# Fitting a minibinder to a Priestia GGDEF domain

On this GGDEF domain-containing protein from Priestia, the binder covers a patch made of the start of a helix, the loop leading into it, and neighbouring strands and loops. The surface mixes exposed backbone, aromatic rings and charged side chains.

The target sequence: MSTRQGRTFFVRQAEKMFISLMKRGGVAGIIMFDIDYFKTVNDTYGHEMGDAVLRKISEVVQKNVRPADIIGRYGGEEFIVYLPATALYEAHSLAAQLREAIQNTAVEADGVKIRVTASFGVAALDIQLGNAACTLDEFVRKADQALYTAKRNGRNRVEV

The starting design, an 84-residue minibinder: STEREIRDLFDEIMEAAERGDDRRAKELMNRLESVVARNPQFIDRAEEILAEKDRKAKSPRGQKAVDDLRKMIDFLRALAAKNQ

In silico complex, binder last:
């Protein structure tokens, strides 16, 4: 994810798969995550370091997802991933994998090396044919609420 | 019965894994997760069935399937405990 792809881009791409999920049934997951203390990174090390962090995190996400997964930026330091055909355990496992990979990755700019962490919210849907379903916005909100809990509970963690 | 469904899913997962049908094994794993998550009273029984499969799994694919199933069941137990 080398270009800014905002909330609208993510929604357009994910909506296509979400409509299919609602029609056919199945499972899907969402991971929403936020870089811990990103404002402090910018304030302490400057925006060039902040940009380097965002680029490195994008690389980590791209390496760990599958071709069918849809990745987006939901804000300046917020990332979102739609995971088709993915139940809660698998979605949680991927988020935990990303958390570890981010924590263990050094970011370097101008001879300065730092590490950052991220906090993750995970949600999943299990849609059976004939059942009432939620909207994509409601699904995203479940992941966002879990992300809020992760930040409240000490950051650098995955919540469901 | 729910217990019979859980046992059948374990059997089918092991069979699919042994023949290398990773897509089918994943589909069955997702279904097993859904059944157990909705019926957490069966977590202990699922662990018993997994132990039986573990004792019988002799191939690398079978062992990997057992390992994956163990991780999923452990996750569901932790989730059920958190929600109480």
């Amino acid at each position: 994810m080398s270009t800014r792809q905002g909330r609208t881009f993510f929604v357009r791409q994910a909506e296509k798969m979400f409509i299919s999920l609602m029609k056919r049934g199945g499972v899907a997951g969402i991971i929403m995550f936020d870089i811990d203390y990103f404002k402090t990174v910018n304030d302490t090390y400057g925006h060039e370091m902040g940009d380097a962090v965002l680029r490195k995190i994008s690389e980590v996400v791209q390496k760990n997802v599958r071709p069918a997964d849809i990745i987006g930026r939901y804000g300046g330091e917020e990332f979102i991933v739609y995971l088709p055909a993915t139940a809660l355990y698998e979605a949680h496992s991927l988020a935990a994998q990303l958390r570890e990979a981010i924590q263990n990755t050094a970011v370097e700019a101008d001879g300065v090396k730092i590490r950052v962490t991220a906090s993750f919210g995970v949600a999943a849907l299990d849609i059976q044919l004939g059942n009432a379903a939620c909207t994509l916005d409601e699904f995203v909100r479940k992941a966002d609420q879990a992300l809020y809990t992760a930040k409240r509970n000490g950051r650098n963690r995955v919540e469901v | 019965s729910t217990e019979r469904e859980i046992r059948d899913l374990f059997d089918e997962i092991m069979e699919a894994a042994e023949r290398g049908d990773d897509r089918r094994a994943k589909e069955l794993m997702n279904r097993l997760e859904s059944v157990v998550a909705r019926n957490p009273q069966f977590i202990d029984r699922a662990e018993e069935i997994l132990a039986e499969k573990d004792r019988k799994a002799k191939s690398p694919r079978g062992q990997k399937a057992v390992d994956d199933l163990r991780k999923m069941i452990d996750f569901l137990r932790a989730l059920a405990a958190k929600n109480q």

Every structure and binding outcome here comes from computation, not measurement. The binder meets the target with its second helix (positions 26 to 38 at the interface) and its fourth (68 to 82). Each step mutates the best binder so far, called the parent, and is compared with it.

## 1. Glu33Arg and Met72Leu

Together, Glu33Arg and Met72Leu are predicted to impair binding severely. In the parent, Glu33 hydrogen-bonds to the backbone of the target's Leu88 and Tyr89, while Met72 rests against Tyr89. The variant has no reliable placement on the target. A helix start exposes backbone NH groups that should suit a carboxylate better than arginine, but either mutation could be responsible.

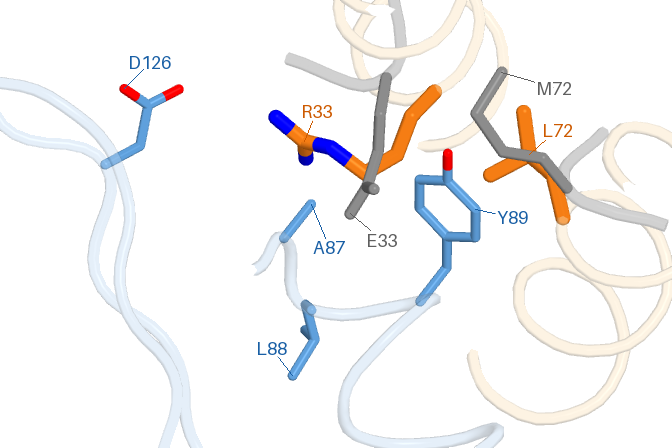
Glu33Arg and Met72Leu near the target's Ala87, Leu88, Tyr89 and Asp126, with old side chains gray, new ones orange and target residues blue. Dashes in these pictures mark polar contacts in a single prediction; the text follows the consensus of the predictions, so the two can differ.

## 2. Arg38Gln and Phe75Tyr

The variant carrying Arg38Gln and Phe75Tyr is a much poorer predicted binder, and its position is uncertain. Glutamine cannot reproduce Arg38's salt bridge to the target's Asp126. Tyrosine adds a hydroxyl to a ring that nestles against the target's Leu88, Tyr89 and His92. Both are plausible costs, and this step cannot separate them.

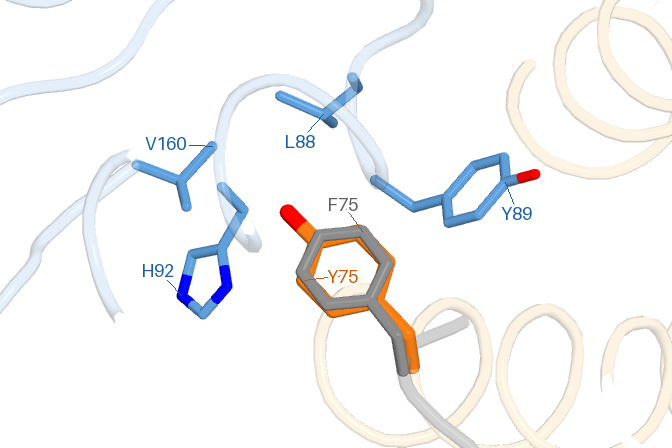
Phe75Tyr beside the target's Leu88, Tyr89, His92 and Val160.

## 3. Glu33Asp and Phe75Arg

Combining Glu33Asp with Phe75Arg is expected to hurt badly, and no dependable complex emerges. Aspartate keeps the charge at 33 on a shorter side chain. Arginine makes the bigger chemical change, putting a charge where phenylalanine covers the target's Leu88 and Tyr89, though neither mutation is isolated here.

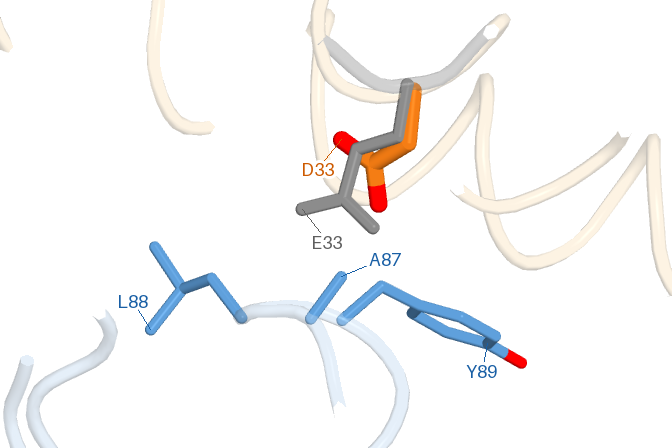
Glu33Asp, with the variant laid onto the parent's pose, beside the target's Ala87, Leu88 and Tyr89.

## 4. Glu33Val

On its own, Glu33Val is predicted to impair binding sharply, leaving the binding arrangement unresolved. Valine's side chain cannot replace glutamate's hydrogen bonds to the target's Leu88 and Tyr89 backbone. This suggests that capping the helix start is an important anchor.

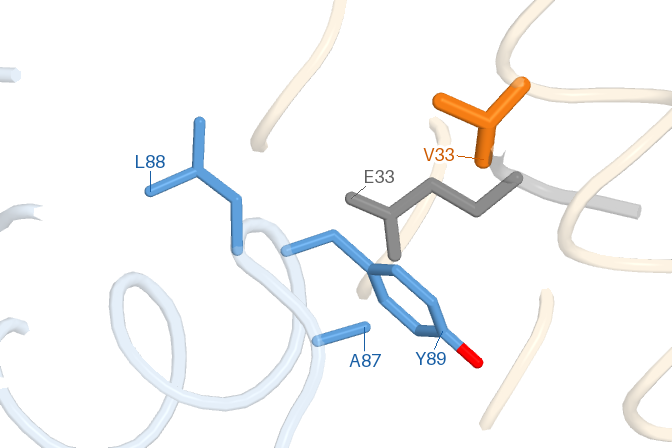
Glu33Val next to the target's Ala87, Leu88 and Tyr89.

## 5. Glu33Gln and Lys82Ser

Glu33Gln with Lys82Ser gives a far poorer predicted binder, again without a trustworthy pose. Glutamine keeps glutamate's length but loses the charge that should suit the helix start. Serine gives up Lys82's salt bridge to the target's Glu159. Either loss may matter, and the starting design remains the parent.

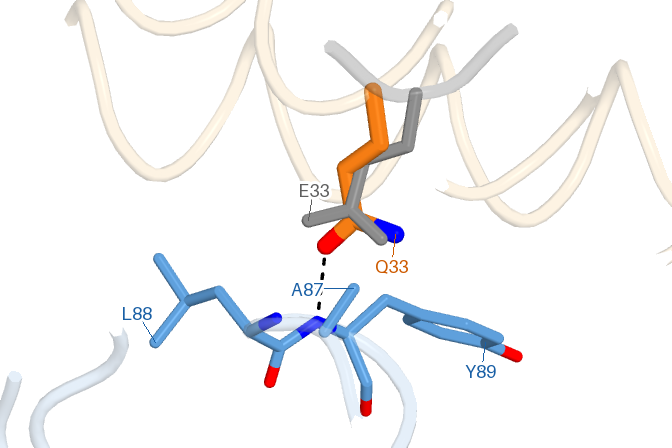
Glu33Gln alongside the target's Ala87, Leu88 and Tyr89.

## 6. Asp68Trp

Asp68Trp is predicted to improve binding. Aspartate only grazes the target's Tyr89, whereas tryptophan lies against both Tyr89 and Glu90. The broad ring probably buries more surface, and the swap removes a negative charge near an acidic target residue. The binder's Arg38 also gains contact with the target's Gln128. Trp68 is carried forward.

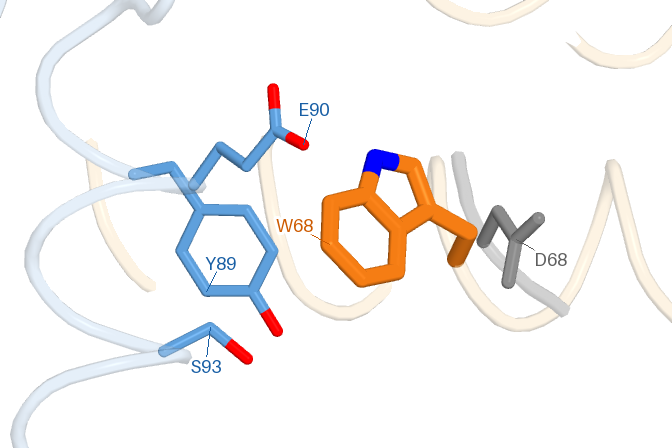
Asp68Trp near the target's Tyr89, Glu90 and Ser93.

## 7. Lys26Arg and Glu33Asp

The pair Lys26Arg and Glu33Asp is expected to help. In this parent, Lys26 simply touches the target's Glu90; arginine adds a salt bridge to it, despite coming near the target's positive Arg66. Asp33 makes less packing contact than glutamate but keeps the hydrogen bonds to the Leu88 and Tyr89 backbone.

Elsewhere, the binder's Asn30 trades a hydrogen bond to the target's Ala85 for contact with Thr86, and Arg38 gains a hydrogen bond to the target's Gln128. Both mutations join the parent, and neither can take sole credit. Aspartate's fit here points to Phe75Arg as the likelier problem in step 3, although the surrounding sequence differs.

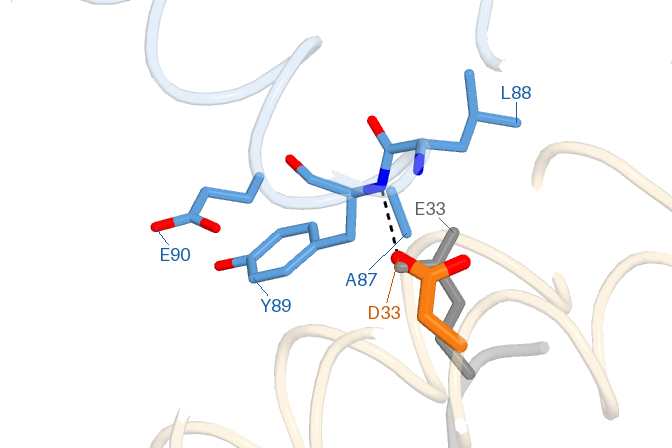
Glu33Asp beside the target's Ala87, Leu88, Tyr89 and Glu90.

## 8. Lys71Asn

Lys71Asn leaves predicted binding about the same. Lysine lies along the target's Tyr89, while the shorter asparagine hardly reaches it, so that contact seems dispensable. The parent keeps Lys71.

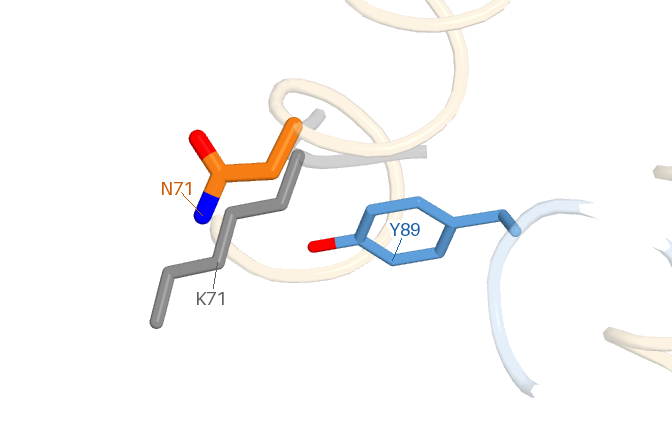
Lys71Asn next to the target's Tyr89.

## 9. Lys71Ile

With Lys71Ile, the design is a much poorer predicted binder. Isoleucine only brushes the target's Tyr89 and Ser93, but asparagine also gave up the close Tyr89 contact without penalty. More telling may be the binder's Asn30, which loses its contacts with the target's Thr86 and Ala87, including a backbone hydrogen bond. The branched side chain may shift how the binder sits.

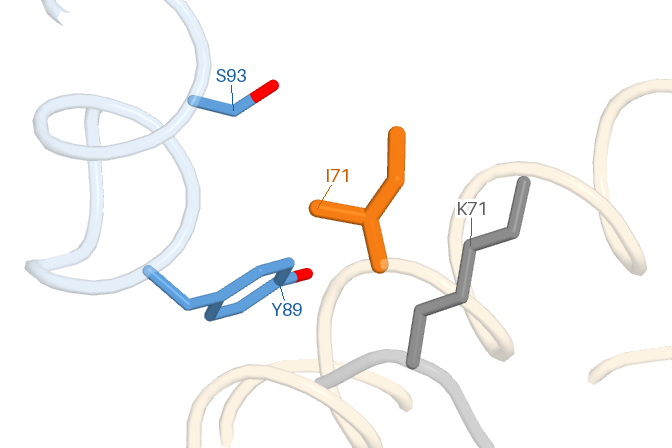
Lys71Ile near the target's Tyr89 and Ser93.

## 10. Arg26Glu

Arg26Glu is expected to hurt considerably. The charge reversal ends the close approach of like charges at the target's Arg66, but replaces the Glu90 salt bridge with a pairing of two acids. The binder's Asn30, Arg38 and Lys71 also lose contacts, though Asp33 gains some. Complementing Glu90 appears to matter more than accommodating Arg66.

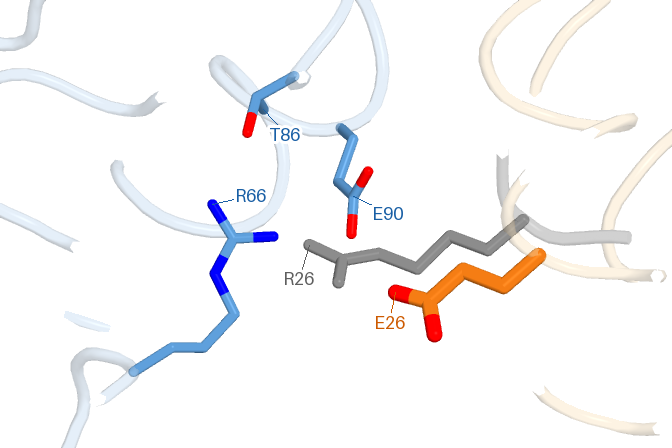
Arg26Glu among the target's Arg66, Thr86 and Glu90.

## 11. Lys71Tyr

Lys71Tyr is predicted to impair binding substantially. Its local contacts look attractive: tyrosine keeps lysine's contact with the target's Tyr89 and adds hydrogen bonds to His92 and the Ser93 backbone. Yet Asn30 loses its hold on the target's Thr86 and Ala87, just as with isoleucine. A bulky group at 71 may make its own contacts at the expense of the binder's other helix. Lys71 stays.

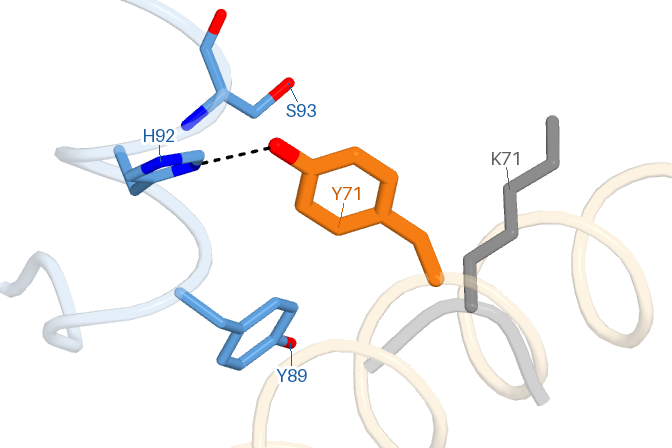
Lys71Tyr beside the target's Tyr89, His92 and Ser93.

## 12. Phe75His

Phe75His alone makes a far poorer predicted binder, with no convincing placement on the target. Histidine is aromatic, but smaller and more polar than the phenylalanine that sits against the target's Leu88, Tyr89 and His92. This site seems to need a nonpolar ring, consistent with the paired mutations in steps 2 and 3.

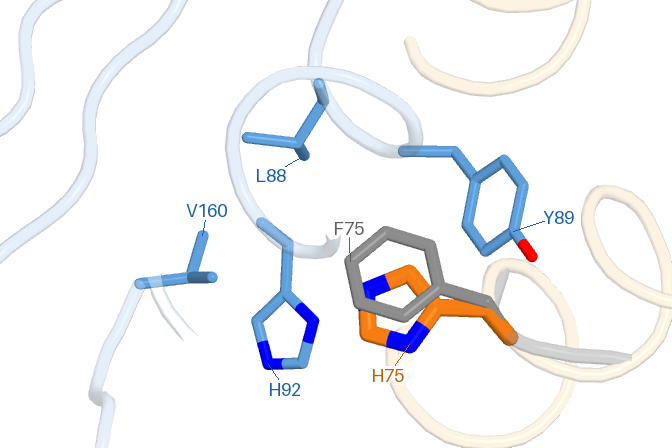
Phe75His, with the variant laid onto the parent's pose, near the target's Leu88, Tyr89, His92 and Val160.

## 13. Ser34Val

Ser34Val is predicted to improve binding. Serine touches and hydrogen-bonds to the target's Asp126; valine keeps only the touch. Meanwhile, Asn30 regains its hydrogen bond to the target's Ala85 backbone, and Trp68 reaches the target's Ser93. A snugger overall fit may outweigh the lost bond, though valine's own contacts do not explain the gain. Val34 enters the parent.

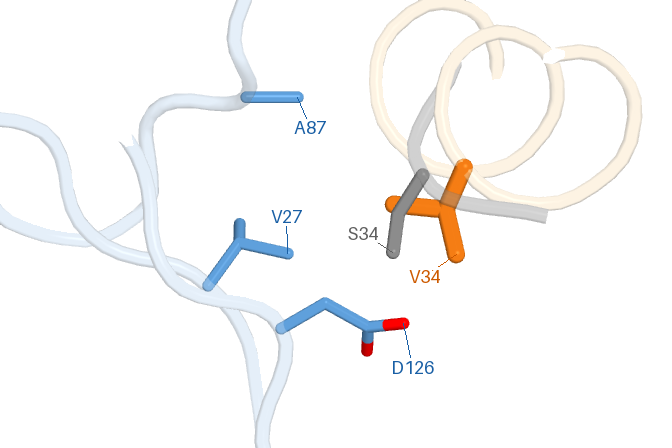
Ser34Val near the target's Val27, Ala87 and Asp126.

## 14. Arg26Phe and Asp33Asn

Making Arg26Phe and Asp33Asn together is expected to hurt a great deal. Phenylalanine still touches the target's Glu90, but loses arginine's salt bridge and its hydrogen bonds to Ala85 and Thr86. Asn33 bonds to Glu90 instead of the Leu88 and Tyr89 backbone, and the binder's Asn30 also loses hydrogen bonds. With both charged anchors removed at once, the blame cannot be divided, and neither mutation is kept.

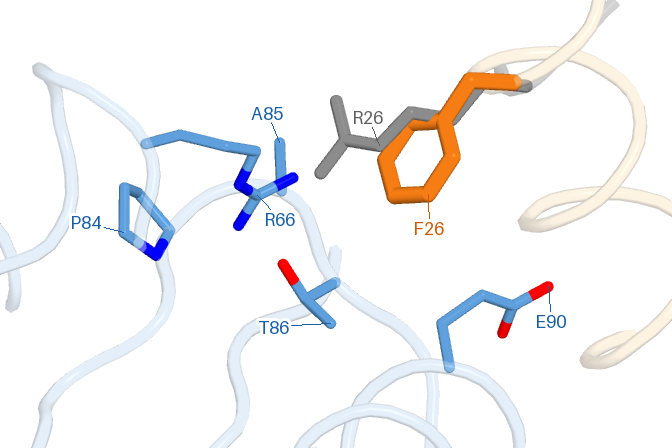
Arg26Phe among the target's Arg66, Pro84, Ala85, Thr86 and Glu90.

## 15. Asn30Met

Asn30Met is predicted to impair binding heavily. Asparagine hydrogen-bonds to the target's Glu90 and to the backbone of Ala85 and Ala87. Methionine spreads over that loop and the target's Val27 but makes none of those bonds, and Arg38 loses its salt bridge to the target's Asp126. Extra nonpolar contact seems a poor substitute for satisfying the loop's polar groups, so Asn30 stays.

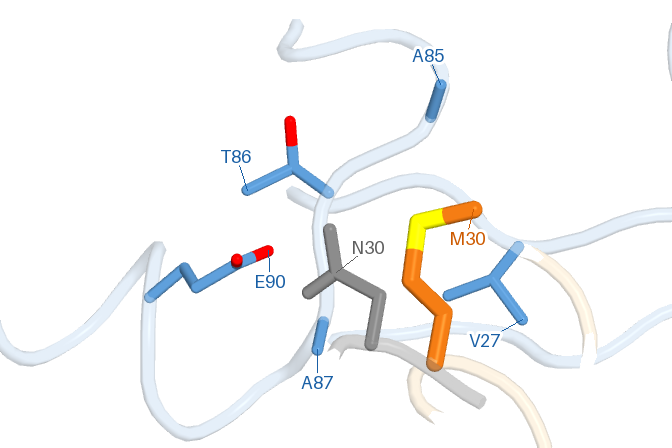
Asn30Met beside the target's Val27, Ala85, Thr86, Ala87 and Glu90.

## What this target wants

The best design comes from step 13 and carries Lys26Arg, Glu33Asp, Ser34Val and Asp68Trp. It is a far better predicted binder than the start, and its interface is modelled with confidence.

The final sequence: STEREIRDLFDEIMEAAERGDDRRARELMNRLDVVVARNPQFIDRAEEILAEKDRKAKSPRGQKAVDWLRKMIDFLRALAAKNQ

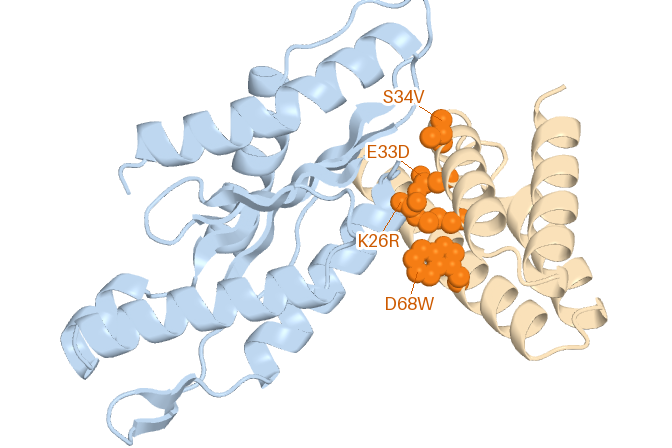
The whole final complex, with the target pale blue, the binder pale orange and side chains that differ from the start as orange spheres.

On the binder's second helix, the predictions favor precise polar contacts: arginine at 26 facing the target's Glu90, asparagine at 30 bonding to the loop backbone, and a carboxylate at 33 capping the helix start. Valine is preferred to serine at 34, beside the target's Asp126. Arg38 pairs with that same aspartate, though its contribution is never tested alone.

On the fourth helix, they favor large rings around the target's Tyr89, with tryptophan at 68 and phenylalanine at 75. Met72 adds contact there, while 71 accepts lysine or asparagine.

The changes to avoid are an acid at 26, a nonpolar replacement at 30 or 33, a bulky or branched group at 71, and a more polar side chain at 75. New contacts are not expected to pay off when they cost the hydrogen bonds to the target's backbone.